# Designing a minibinder against VirS

Target, the HTH-type transcriptional regulator VirS from Acinetobacter stercoris (possibly a single domain of it): MFIEELNQNIIKSISENKPSIQYVSQAMGISVRVLQNKLKLLDTSFVDELSMIRKNLAYKYLQNTNLSISEIAVLLAYKEQPSFNRSFKQWTGVTPLEWRGFVA

Starting minibinder, 66 residues: SKKTVRELPKELFDLIKAAEESGNVKKYQKDIEKALEELKEKAKFEFDLNMLNAFIEKFQQVKEQQ

Backbone model:
């Protein structure tokens, strides 16, 4: 299925620190324009799908207390921890550190 | 009043923390349950279920401690 293939390629791109539409479209063997058109038909965008994947991975990584917040930001392919903090706060209303302490 | 899926997580976080810190879950229980139902209703369209499950689990833990 297209969405499953897209999600797998986004996850792989995050692990390779290259979560861009250019890298993912190339990995899927389609042009950026084709990928964008398919996402538009599904009423979504690359940014939204990348954000959803990062969110799910963040929850999983935050459960592992051996990983620092800084390490999780790197694993999610953020340039720096403040960028991860801002994204996570937009998603949940709280910082990753607050969330980890809350669920512990 | 209806809240967006982004406002509900902060509200739930604050309400559950207040219940835990006060030791009086009954004071906050109806507000927490309402916010959980609203998040559950909206989560399938705007938000993933992992966050919802974490709030539900934490709420149960706080209730069991009191």
């Amino acid at each position: 299925m297209f969405i499953e293939e897209l999600n797998q390629n986004i996850i792989k791109s995050i692990s390779e620190n290259k979560p861009s539409i250019q890298y993912v479209s190339q990995a899927m063997g389609i042009s950026v324009r084709v990928l964008q058109n398919k996402l538009k038909l599904l009423d979504t965008s690359f940014v939204d799908e990348l954000s959803m994947i990062r969110k799910n991975l963040a929850y999983k990584y935050l459960q592992n207390t051996n990983l620092s917040i800084s390490e999780i930001a790197v694993l999610l392919a953020y340039k720096e921890q403040p960028s991860f903090n801002r994204s996570f706060k937009q998603w949940t209303g709280v910082t990753p550190l607050e969330w980890r302490g809350f669920v512990a | 009043s209806k809240k967006t899926v982004r406002e509900l997580p902060k509200e739930l976080f604050d309400l559950i923390k207040a219940a835990e810190e006060s030791g009086n879950v009954k004071k906050y229980q109806k507000d927490i349950e309402k916010a959980l139902e609203e998040l559950k209703e909206k989560a399938k369209f705007e938000f993933d279920l992992n966050m919802l499950n974490a709030f539900i689990e934490k709420f149960q833990q706080v209730k069991e401690q009191q």

The site is mostly helical. One stretch of the target presents Met52, Lys55, Asn56, Tyr59 and Lys60, while another runs from Gln90 through a loop at Gly93 and Val94 to Trp99 and Phe102. The binder faces them with helices 1 and 3.

Nothing here is measured in a laboratory: the structures are predicted, and every effect is judged by computation. Each variant is compared with the baseline, the best design so far. Substitutions always refer to the binder.

## Helix 3 and its partners on helix 1

D48W/K58F changes both ends of helix 3's binding face. Asp48 grazes the target's Lys55, Asn56 and Tyr59, while Lys58 lies against the target's Phe102 and hydrogen-bonds to its backbone. The result is a large predicted loss, with no reliable binding pose. A phenylalanine side chain cannot donate that hydrogen bond, though the bulky tryptophan could also be responsible.

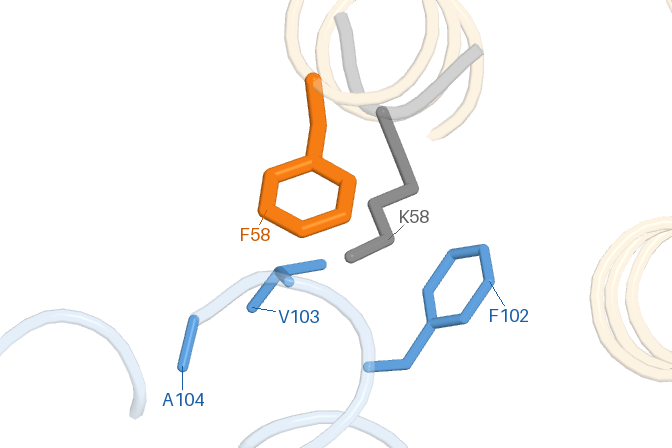
K58F laid onto the earlier pose near the target's Phe102, Val103 and Ala104, with the old side chain gray, the new one orange and target residues blue. Throughout, dashed lines are the polar contacts of just the one model drawn; the text follows the consensus of the predictions, so the two can differ.

E46L replaces a helix 3 glutamate that has no persistent target contact. Predicted affinity is essentially unchanged. Leu46 only brushes the target's Asn56, probably burying too little surface to matter, and the baseline stays.

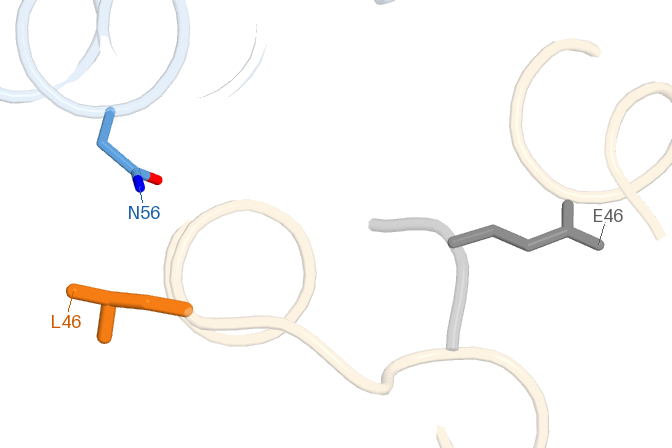
E46L beside the target's Asn56, with the old binder laid onto the new pose.

F13Y/F55Q alters Phe13 on helix 1, which rests on the target's Val94, Glu98 and Phe102, and Phe55 on helix 3, which meets its Trp99 and Phe102. The modelled interface deteriorates, and the binder's placement becomes uncertain. Both substitutions bring polar groups to a largely hydrophobic patch, and glutamine also removes a ring, but their effects cannot be separated.

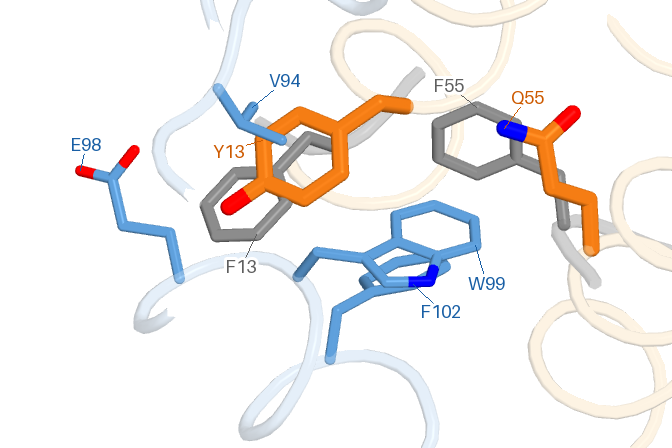
F13Y/F55Q with the target's Val94, Glu98, Trp99 and Phe102.

In P9K/K58Y, helix 1 loses a proline that skims the target's Trp91 and Thr92, and helix 3 loses the lysine bonded to Phe102. The pair is expected to reduce affinity sharply, and no dependable pose emerges. Both aromatic replacements of Lys58 accompany large losses, suggesting that its flexible, amine-tipped chain matters, although neither is tested alone.

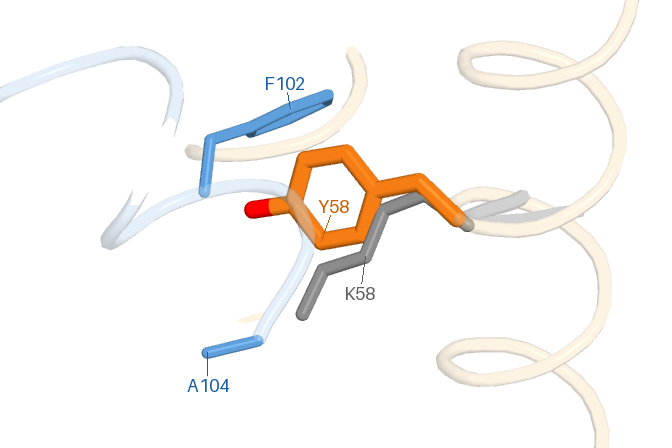
K58Y laid onto the earlier pose near the target's Phe102 and Ala104.

K10F/D48E replaces Lys10, which lies on the target's Gly93, and lengthens Asp48 at its glancing contact with Lys55, Asn56 and Tyr59. This is predicted to destabilize the complex severely, leaving the pose unresolved. A rigid ring may fit poorly against the target's loop, or position 48 may lack room for a longer side chain.

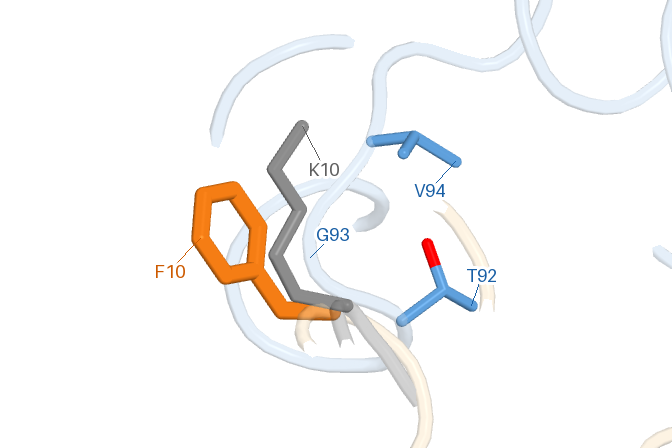
K10F beside the target's Thr92, Gly93 and Val94.

F55M changes only the ring that contacts the target's Trp99 and Phe102. Predicted affinity is lower, and the binder has no well-defined placement. Since methionine is also hydrophobic, the inference is that this aromatic patch prefers a broad, flat ring.

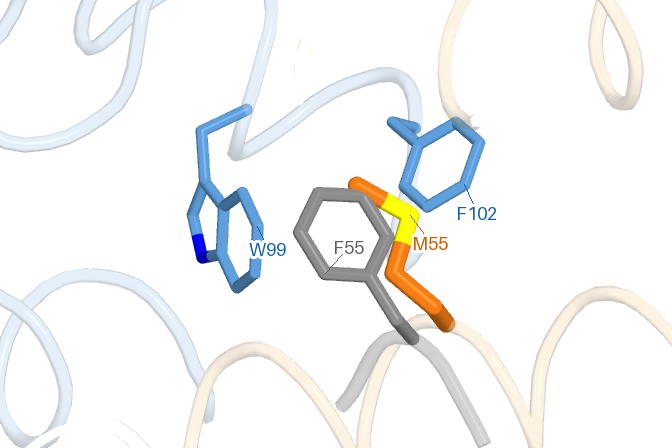
F55M with the target's Trp99 and Phe102.

I16P/M51R removes the contacts of Ile16 with the target's Phe102 and of Met51 with its Tyr59. A large predicted loss follows, without a trustworthy pose. Proline may disrupt helix 1, and arginine may force a charge into hydrophobic surroundings. Either could suffice.

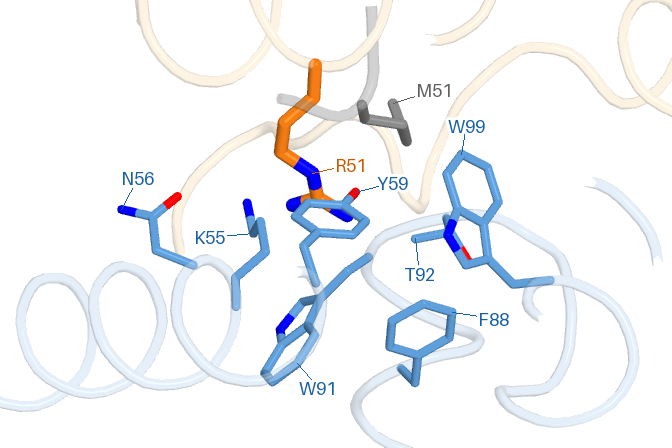
M51R laid onto the earlier pose among target residues including Tyr59, Trp91, Thr92 and Trp99.

P9R/A54L enlarges both Pro9, at the edge of the target's Trp91 and Thr92, and Ala54, which sits against its Trp99. The modelled interface deteriorates, and the pose is again uncertain. Leucine may crowd a space suited to alanine, though the added charge at position 9 could also contribute.

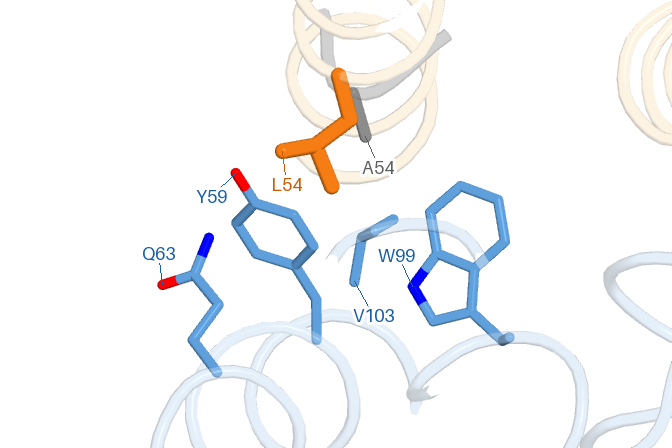
A54L with the target's Tyr59, Gln63, Trp99 and Val103.

## The surface around Lys55 and Tyr59

R6K/F47L modifies Arg6, which just reaches the target's Gln90, and Phe47, which leans on its Lys55. Predicted affinity hardly moves. Lys6 keeps the light touch, Leu47 makes no lasting contact, and the binder's Lys10 gains a backbone-to-backbone hydrogen bond with the target's Thr92. These changes may offset each other, and neither substitution is kept.

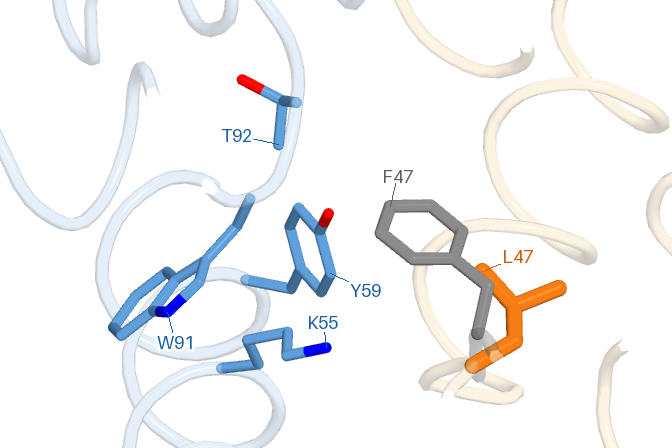
F47L near the target's Lys55, Tyr59, Trp91 and Thr92.

E11L/N50M replaces Glu11, which has no steady target partner, and Asn50, which lies against the target's Tyr59. The pair is expected to enhance affinity and becomes the baseline. Met50 still meets Tyr59, the binder's Met51 loses its contact with that ring, and Leu11 stays off the interface. Methionine plausibly covers an aromatic face better than an amide does, but leucine could help indirectly by favoring the helix.

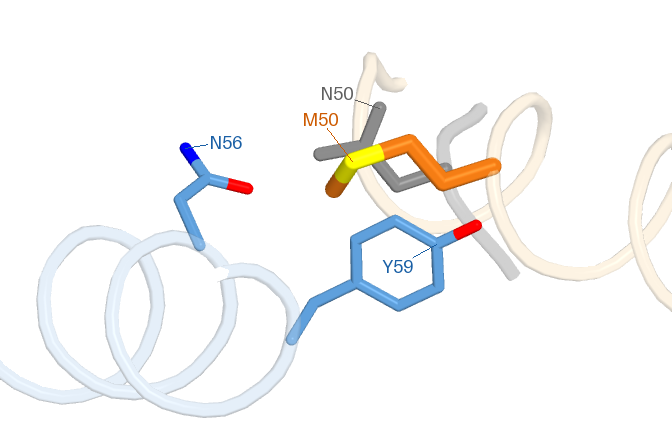
N50M with the target's Asn56 and Tyr59.

F45E acts on the loop before helix 3, where Phe45 now rests on the target's Met52. The modelled interface improves greatly, and the substitution is carried forward. Glu45 trades the hydrophobic contact for a salt bridge with the target's Lys55. Charge pairing probably helps anchor the loop in this design.

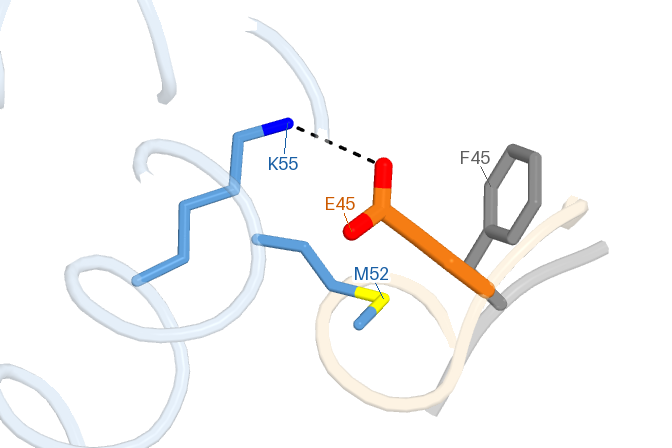
F45E with the target's Met52 and Lys55.

## The loop and the aromatic patch

F13Y/E45R adds a hydroxyl to Phe13, still against the target's Val94, Glu98 and Phe102, and reverses the charge paired with its Lys55. Predicted affinity is lower, so the baseline stands. Tyr13 keeps the same neighbors, while Arg45 lies on the target's Met52 and forms a salt bridge with its Glu49. The new pairing may be a poorer anchor, but tyrosine appears in both losing variants at position 13 and may share the cost.

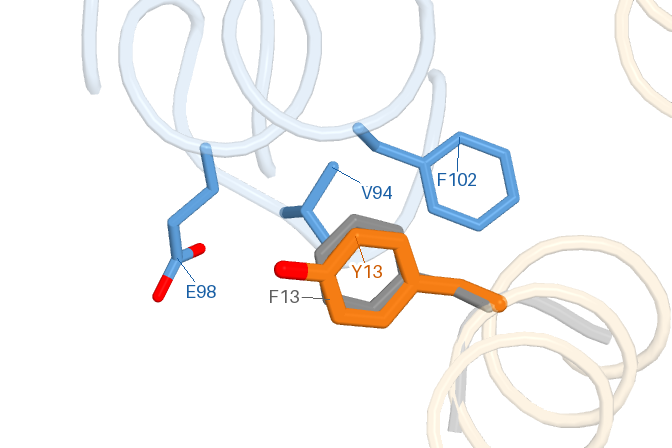
F13Y with the target's Val94, Glu98 and Phe102.

P9M/A54S replaces Pro9, now settled against the target's Thr92, and Ala54, against its Trp99. The predicted gain is large, and both substitutions join the baseline. Met9 keeps the Thr92 contact, and Ser54 stays on Trp99 while hydrogen-bonding to the target's Tyr59. The binder's Arg6 also reaches the target's Gly93, and its Glu46 contacts and hydrogen-bonds to Asn56. Serine probably supplies a polar partner with little extra bulk, while methionine may suit helix 1 better than proline. Neither can be credited alone.

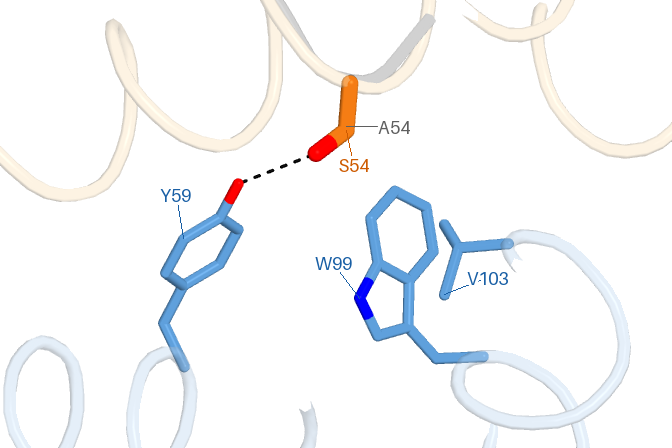
A54S with the target's Tyr59, Trp99 and Val103.

E45F/F55Y removes the glutamate paired with the target's Lys55 and adds a hydroxyl to the ring on its Trp99 and Phe102. The modelled interface holds level, and the variant is set aside. Tyr55 preserves both contacts, consistent with a preference for a ring there. Phe45 finds no stable partner, the binder's Phe47 gains a contact with the target's Trp91, and its Lys17 leaves Phe102. Losing the salt bridge might have been costly, so either this baseline depends less on it or tyrosine compensates.

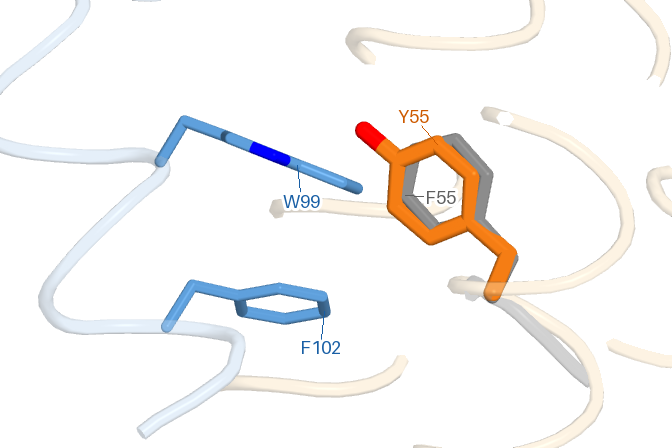
F55Y with the target's Trp99 and Phe102.

## The rim of the site

I16T/E46W changes Ile16, on the target's Phe102, and Glu46, now hydrogen-bonded to its Asn56. Predicted affinity is about the same, so the baseline remains. Thr16 still touches Phe102, and Trp46 gives up the hydrogen bond to spread over the target's Asn56, Tyr59 and Lys60. Elsewhere, the binder's Phe47 gains Trp91, but Phe47 and Met50 lose their links to Asn56, and Lys17 leaves Phe102. The new packing appears to balance what is lost.

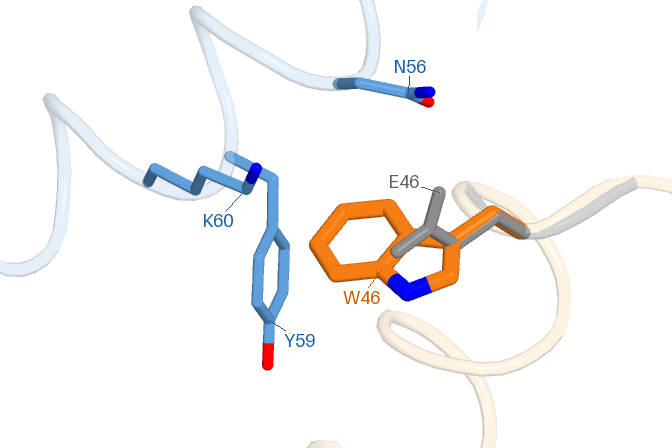
E46W with the target's Asn56, Tyr59 and Lys60.

E45D shortens the acid paired with the target's Lys55. The change is predicted to be neutral and is not adopted. Asp45 maintains the salt bridge, and the binder's Phe47 picks up the target's Trp91. The flexible lysine can probably reach an acid of either length.

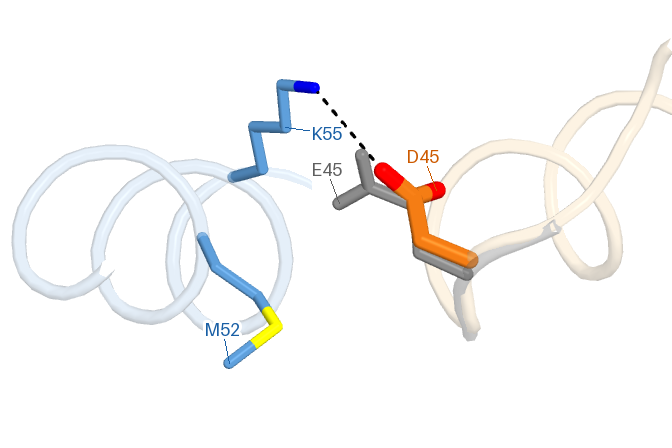
E45D with the target's Met52 and Lys55.

## What the predictions favor

The best design carries P9M/E11L/F45E/N50M/A54S. It shows a large predicted gain over the start, and its interface is modelled with confidence.

Final sequence: SKKTVRELMKLLFDLIKAAEESGNVKKYQKDIEKALEELKEKAKEEFDLMMLNSFIEKFQQVKEQQ

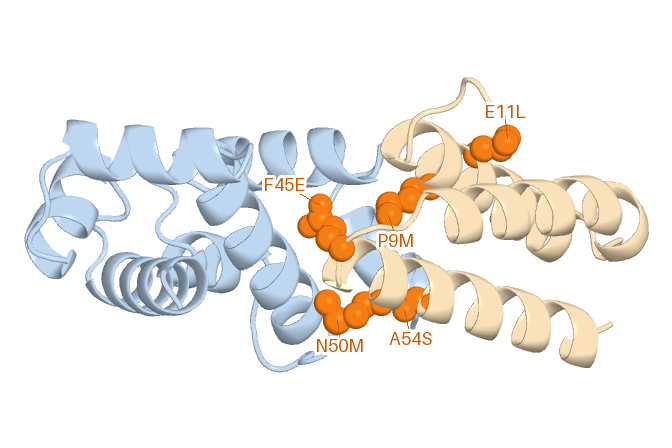
The final complex, with the target pale blue, the binder pale orange and side chains that differ from the start as orange spheres.

The predictions favor hydrophobic cover for the target's Trp99 and Phe102. Binder position 55 needs an aromatic ring, supported by Phe13 and Ile16, with Lys58 hydrogen-bonding to the Phe102 backbone. Around the target's Tyr59, the favored arrangement is methionine at 50 and 51 and a small hydrogen-bonding serine at 54. Met9 and Lys10 line the target's Thr92 and Gly93. An acid at 45 suits the target's Lys55, although its benefit may depend on the rest of the design. Positions 6, 46 and 47 appear more forgiving.

The clearest thing to avoid is losing the ring at 55. Evidence from paired substitutions also argues, less firmly, against aromatics at 10 or 58, tyrosine at 13, proline at 16, larger residues at 48, leucine at 54, and positive charge at 9, 45 or 51.